# Interface chemistry of a minibinder against an LPP20-like lipoprotein

A helical methionine, flanked by leucine and valine side chains, marks the site addressed here on the lipoprotein LPP20-like domain-containing protein from a Crocinitomicaceae bacterium. All structures and outcomes below are computed predictions, untested by experiment.

Target sequence: MKSIKTLLIASTAIALTACNSTAPVQQSNLPEWVMMPKVENGITATECVASSNSFGIDRNMATANARVAIARQIQLKVSALDKTYRDRVDADADKKTGATFSSVSRQLTDMSLTGSQMVRSDIITIEGTPHMCVQVTLNPNKTDALLDKIIAESGRKVSANEDAVLREEFKAYKAQEELDRALYGERLTTGD

Starting minibinder, 81 residues: SWAFRYVKKRLKRAGRKLAKMPNSKAERKLKREGRRLWRAYLKAEQDLNVERSSETGKEIYDRLNRLEQQIAQEEQRRAAQ

This is the structural model for those sequences.
Amino acid sequence: MKSIKTLLIASTAIALTACNSTAPVQQSNLPEWVMMPKVENGITATECVASSNSFGIDRNMATANARVAIARQIQLKVSALDKTYRDRVDADADKKTGATFSSVSRQLTDMSLTGSQMVRSDIITIEGTPHMCVQVTLNPNKTDALLDKIIAESGRKVSANEDAVLREEFKAYKAQEELDRALYGERLTTGD
Amino acid sequence: SWAFRYVKKRLKRAGRKLAKMPNSKAERKLKREGRRLWRAYLKAEQDLNVERSSETGKEIYDRLNRLEQQIAQEEQRRAAQ
Repeated sequence: MKSIKTLLIASTAIALTACNSTAPVQQSNLPEWVMMPKVENGITATECVASSNSFGIDRNMATANARVAIARQIQLKVSALDKTYRDRVDADADKKTGATFSSVSRQLTDMSLTGSQMVRSDIITIEGTPHMCVQVTLNPNKTDALLDKIIAESGRKVSANEDAVLREEFKAYKAQEELDRALYGERLTTGD
Repeated sequence: SWAFRYVKKRLKRAGRKLAKMPNSKAERKLKREGRRLWRAYLKAEQDLNVERSSETGKEIYDRLNRLEQQIAQEEQRRAAQ
């Protein structure tokens, strides 16, 4: 024997069971400024920390982490500049003097990062828990000024054409093509 | 970057879920996708000498979102049997 109330109870029980079984979406898409932060001709990073009892401590920690991330990006860029400079200099004996950009960059980078700015912060729910997310940016002018200081401190000779090449490389936003290549190859095997 | 570390954490979690699944036909396909996506991630991590492209990160992120949905759907299907 069934009743309308019994059907409603059964429907509620089915919904509760379905909710337990059907939570297939565990996370909404995160904002672009969190997952793929961008700035034209500058250097930026976003860092998130789990929220604690102190909003200010969380924000300061995320900001410090973002500055560390920017410093790491600068290290990678400066290493690439050393390679670019060395590749051009191997054919020109007059340019063998000076220190590497990498050897002079760390202290100059740390000083320049005191001028980096928090450009965005928000509380973002990630996998059901609140996080303090902060985006920090070294703006284009400060990015250019950092490169100027690195070149000057290195003592390396840099022609106007070489400066333009190094500067474009230092400020460039570059794609990671190796991952795209791997993903396209892997898609065909998903069809197995 | 934080986004890259977040994707790595989620990939590891998906891998643990896949390891617990039996080897039926549907689950073998999911396990294979998980291994391929993990390999793609490791290659990208090893080749990271400069900034990541936002488009590259988006493709890994989108594939991971789809894989996690497929895992959850398979878990639901098994619970219904």

That methionine, target M35, meets binder A3 and Y6 from helix 1 and binder Y61 from helix 3. Beside it, binder W2 lies against target L30, V34, E47, C48 and I126, while binder R5 and R13 form salt bridges with target E47 and E127, respectively. Each step applies script-chosen swaps to the parent sequence, meaning the best design so far, and is judged against it.

## The methionine patch and outlying helix positions

Step 1 makes the swap I60V in helix 3, where the isoleucine only grazes target L183. Predicted binding is about the same, and the parent sequence stays. The pose shifts and the valine has no steady partner, which suggests that the lost methyl group contributes little.

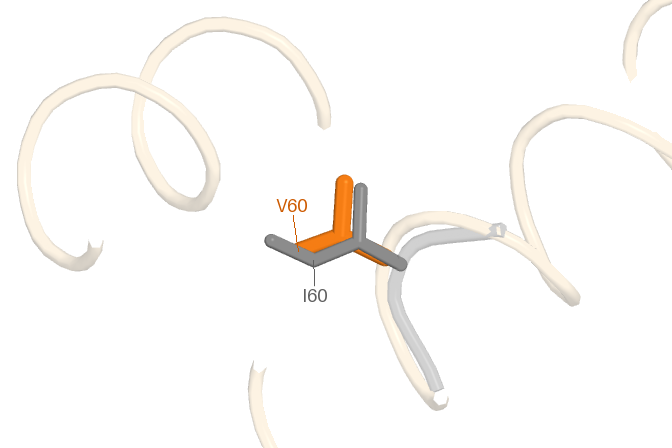
I60V, with the old binder laid onto the new pose, the old side chain gray and the new one orange; target residues, blue in close-ups, are too distant to appear here. Each close-up shows one of several predicted models, with close polar atoms joined by dashes; the description keeps to bonds found in a majority of the models.

Step 2 introduces Y6I in helix 1, replacing a tyrosine that rests against target L30, M35, I126 and E127. The variant is expected to be a far weaker binder and is dropped. It cannot be placed reliably on the target, so its contacts are unknown. A short, branched side chain probably cannot cover the patch as a broad aromatic ring does.

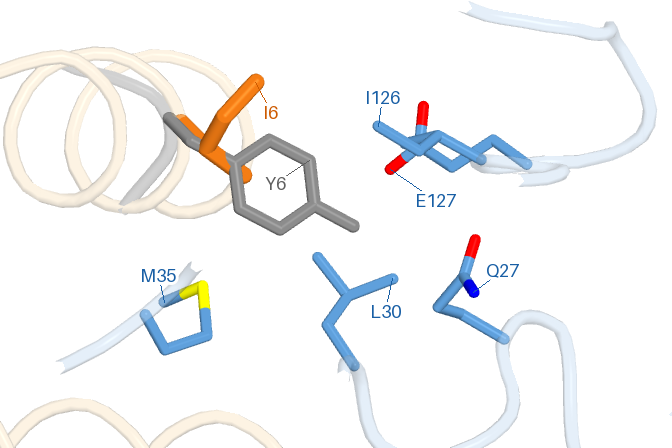
Y6I laid onto the earlier pose, with target Q27, L30, M35, I126 and E127.

Step 3 combines A40I+E51V. Binder A40, in helix 2, brushes target A182, and binder E51, in helix 3, has no lasting target contact. A much weaker binder is expected, and neither swap is kept. No dependable complex emerges, and the sparse original contacts do not explain the loss or show which swap causes it.

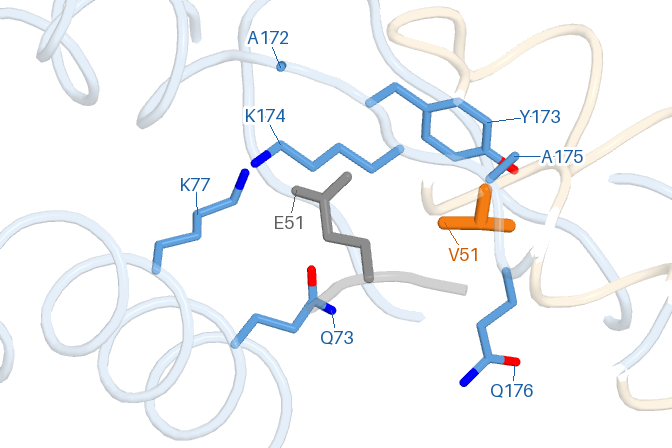
E51V laid onto the earlier pose, with target residues including Q73, K77, Y173 and Q176.

## The loop before helix 3

Step 4 tests R36Y+L48M. Binder R36, in helix 2, has no regular partner on the target, while L48, in the binder's loop, lightly touches target L76. Expected binding is essentially unchanged, so the parent sequence stands. In a shifted pose, the new methionine lies against target L179 and the new tyrosine remains unengaged. Binder Y6 gains a hydrogen bond to target E127, and binder Y61 gains one to the backbone of target S28, but these additions bring no evident net benefit.

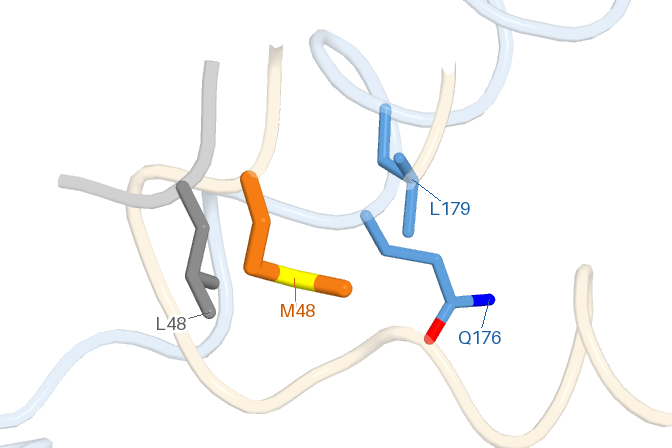
L48M with target Q176 and L179.

Step 5 alters the same leucine, at the edge of target L76, through L48V alone. This variant is expected to be neither a stronger nor a weaker binder and is not retained. The pose moves, yet valine skims target L76 much as leucine does. The position appears tolerant of aliphatic side chains of different sizes.

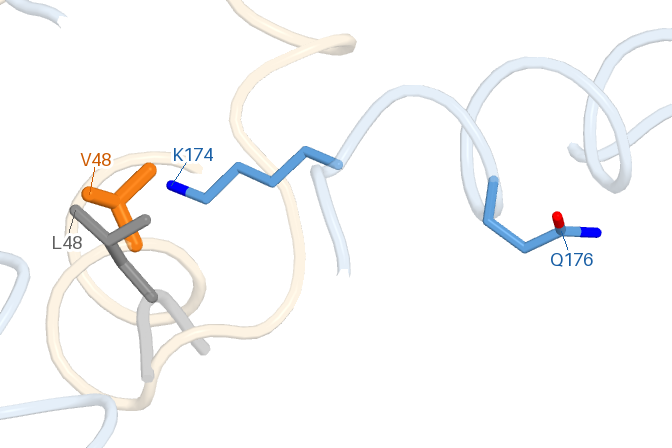
L48V with target K174 and Q176.

## Helix 3 and its neighbors on helix 1

Step 6 applies E59R+Q73D, both in helix 3. Binder E59 makes glancing contact with target L183 and Y184, and binder Q73 has no steady partner. The result is expected to be a far stronger binder and becomes the parent sequence. Neither new side chain holds a target contact, but the pose shifts: binder V50 settles against target Q73 and L76, and binder Y6 hydrogen-bonds to target E127. That bond also appears in step 4, so it is unlikely to explain the gain alone. The altered charges may favor a better seating of helix 3, although neither swap can be credited separately.

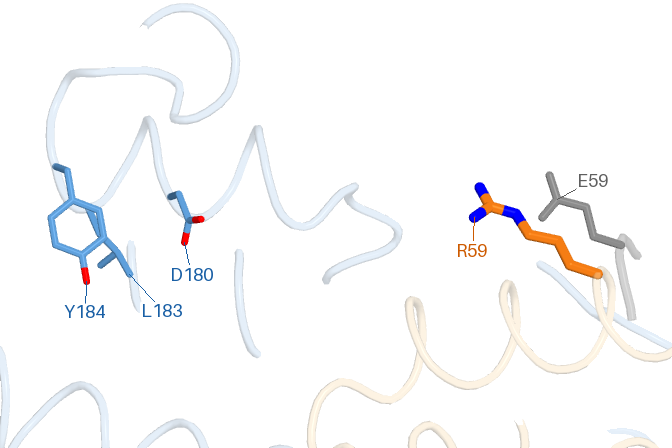
E59R with target D180, L183 and Y184.

In step 7, N65D replaces a helix 3 asparagine that hydrogen-bonds to target N29. The prediction is for a far weaker binder, and the asparagine stays. The variant adopts a different pose, with the aspartate against target S28. Aspartate is similar in size but is charged and cannot donate a side-chain hydrogen bond, so this target loop plausibly needs the neutral amide.

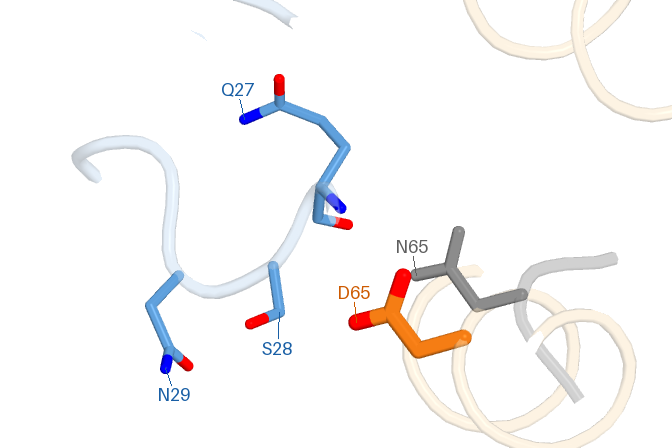
N65D with target Q27, S28 and N29.

Step 8 pairs R10N+Y61V. Binder R10, in helix 1, just reaches target E127, while binder Y61 leans on target M35 and hydrogen-bonds to the backbone of target L30. This design is expected to be a much weaker binder and is discarded. No trustworthy pose is obtained. Losing the tyrosine is the likelier cause, since valine has neither its reach nor its hydroxyl, but the swaps are not tested apart.

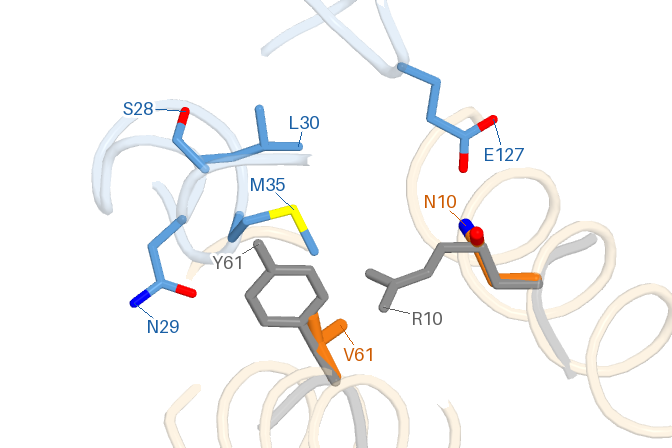
R10N+Y61V laid onto the earlier pose, with target S28, N29, L30, M35 and E127.

Step 9 makes G57N at a helix 3 glycine with no persistent target contact. A stronger binder is expected, and the swap joins E59R+Q73D in the parent sequence. The asparagine only brushes target M35, and as the pose shifts, binder W2 loses its hydrogen bond to the backbone of target C48. These contacts hardly account for the gain; replacing a flexible glycine may instead steady the helix.

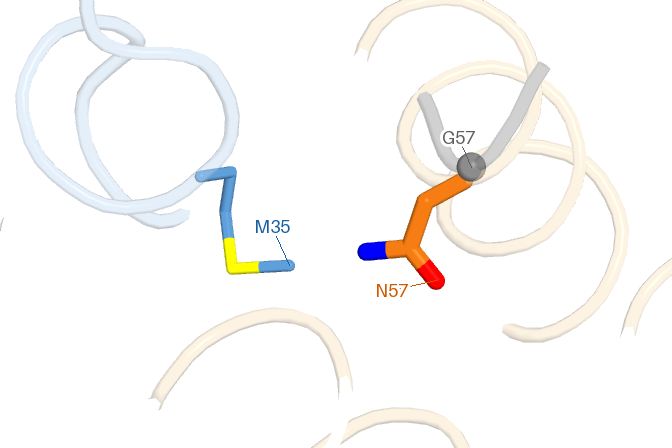
G57N with target M35.

Step 10 introduces S54T one helical turn earlier, where the serine sits at the fringe of target M35 and M36. Modelled binding stays about level, and the parent sequence is unchanged. The pose adjusts and threonine makes fuller contact with target M36, but its extra methyl group seems to add little.

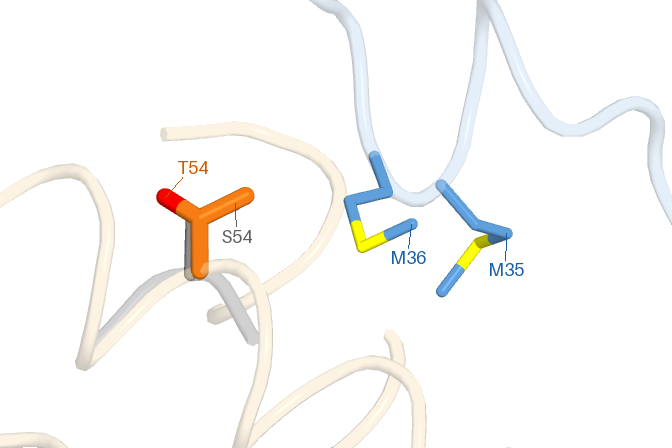
S54T with target M35 and M36.

Step 11 combines R5A+K58R. Binder R5 forms a salt bridge with target E47, and binder K58, in helix 3, lies along target M35 and M36. The pair is expected to give a weaker binder and is left behind. Alanine has no steady contact, while the new arginine keeps target M36 and forms a salt bridge with target E32. In the shifted pose, binder Y6 also loses target M35. The new ion pair apparently fails to offset the lost one and the poorer coverage of that methionine, though each swap's share is unresolved.

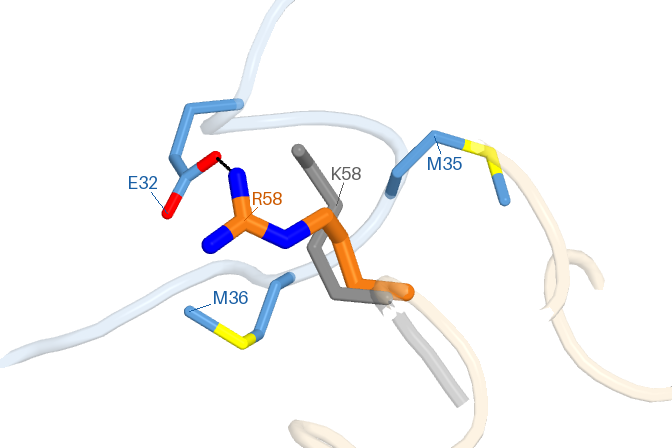
K58R with target E32, M35 and M36.

## The target's acidic C-terminal region

Step 12 tests R52I in helix 3, where the arginine rests against target D180 and Y184 and forms a salt bridge with the aspartate. A weaker binder is predicted, so the arginine remains. The pose shifts, isoleucine contacts target L179, and binder W2 regains its hydrogen bond to the backbone of target C48. A nonpolar contact seems a poor substitute for a long cationic side chain on this acidic surface.

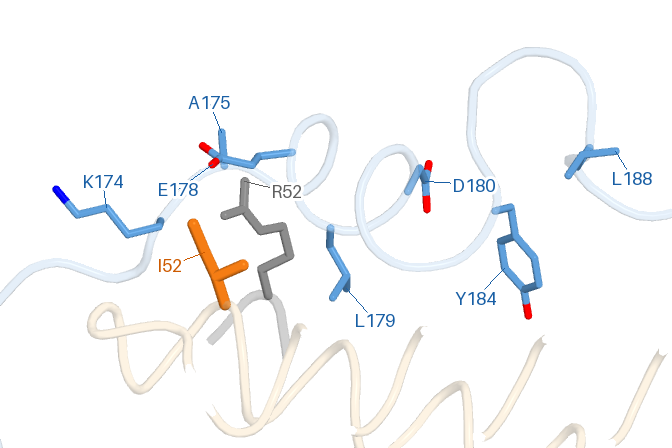
R52I with target residues including L179, D180 and Y184.

Step 13 applies R36H+N49T. In the current parent sequence, binder R36 forms a salt bridge with target D192, and N49, in the binder's loop, hydrogen-bonds to target D180. The variant is expected to be a weaker binder and is not adopted. The pose moves, and neither replacement keeps a steady contact. Either lost interaction could matter. Replacing R36 is tolerated in step 4, but there it has no salt bridge to lose.

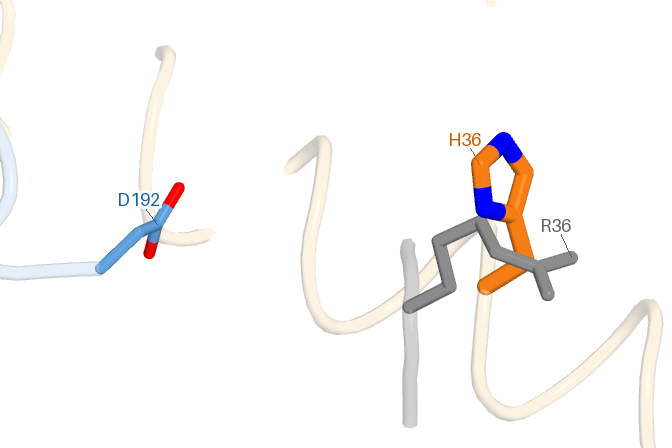
R36H with target D192.

Step 14 makes the single swap N49L, at the asparagine that bonds to target D180. Here a far weaker binder is expected, and the parent sequence holds. Leucine finds no stable partner and the pose shifts. Binder V50 loses target L76, and binder E51 loses its salt bridge to target K77, although binder R52 gains contact with target Q176 and binder R59 pairs with target D180. The asparagine probably positions the start of helix 3. The milder loss in step 13 could mean that small, polar threonine is less disruptive, though the second swap there clouds the comparison.

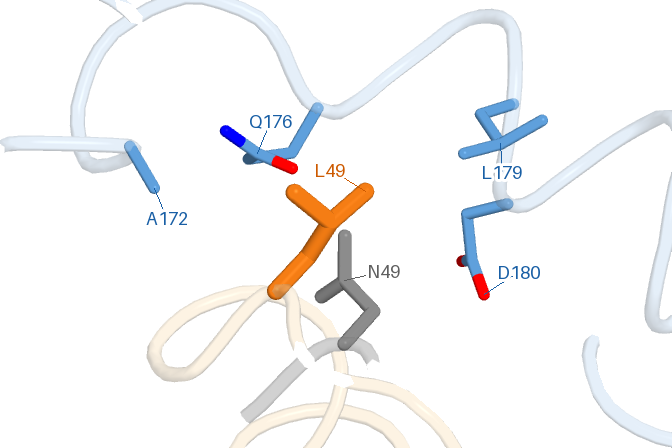
N49L with target A172, Q176, L179 and D180.

Step 15 reverses a helix 3 charge with E55R. The glutamate contacts target M36 and Y173, hydrogen-bonds to that tyrosine and sits near the like charge of target E177. An equally strong binder, or nearly so, is expected, and the swap is not carried forward. Arginine lies against target M36 and E177, so relief of repulsion may roughly balance the lost tyrosine interactions.

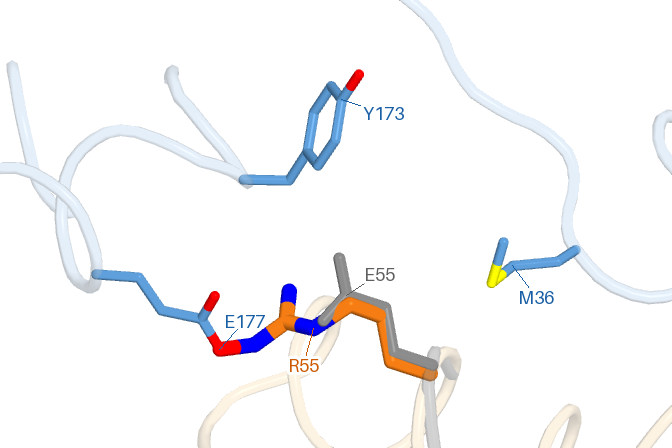
E55R with target M36, Y173 and E177.

## The whole interface

The best design is the parent sequence from step 9, carrying G57N+E59R+Q73D. Its interface is modelled with confidence, and it is expected to be a far stronger binder than the starting design.

Final sequence: SWAFRYVKKRLKRAGRKLAKMPNSKAERKLKREGRRLWRAYLKAEQDLNVERSSETNKRIYDRLNRLEQQIADEEQRRAAQ

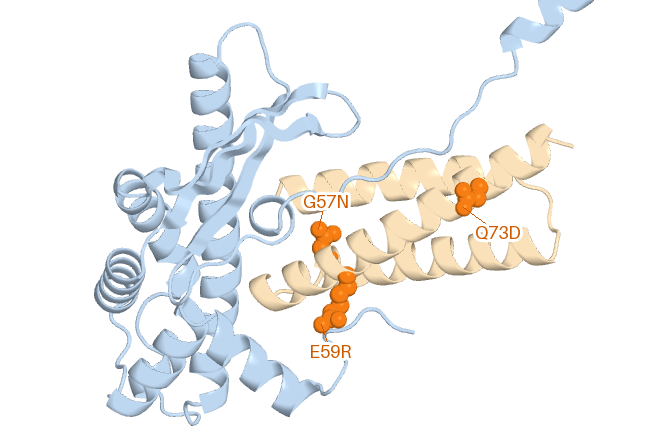
The final complex, with the target pale blue, the binder pale orange and the side chains of G57N+E59R+Q73D as orange spheres.

The predictions favor aromatic coverage of the target patch formed by L30, V34, M35 and I126. Binder Y6 and Y61 supply it along with W2, whose role is inferred from contacts alone. Around the patch, binder R5 and R13 pair with target E47 and E127, and binder K58 lies across target M35 and M36. Neutral amides are favored at binder N65 and N49, which hydrogen-bond to target N29 and D180. Toward the target's C terminus, the predictions favor arginine at binder position 52 and possibly 36, while binder V50 offers a nonpolar contact to target L76 and binder E51 an acidic partner for target K77.

The retained swaps at binder positions 57, 59 and 73 make little direct contact and seem to act indirectly, and positions 48, 54, 55 and 60 tolerate the replacements tried. The predictions argue against shrinking the interface aromatics, making the hydrogen-bonding amides charged or nonpolar, and trading a salt bridge for a small hydrophobic contact.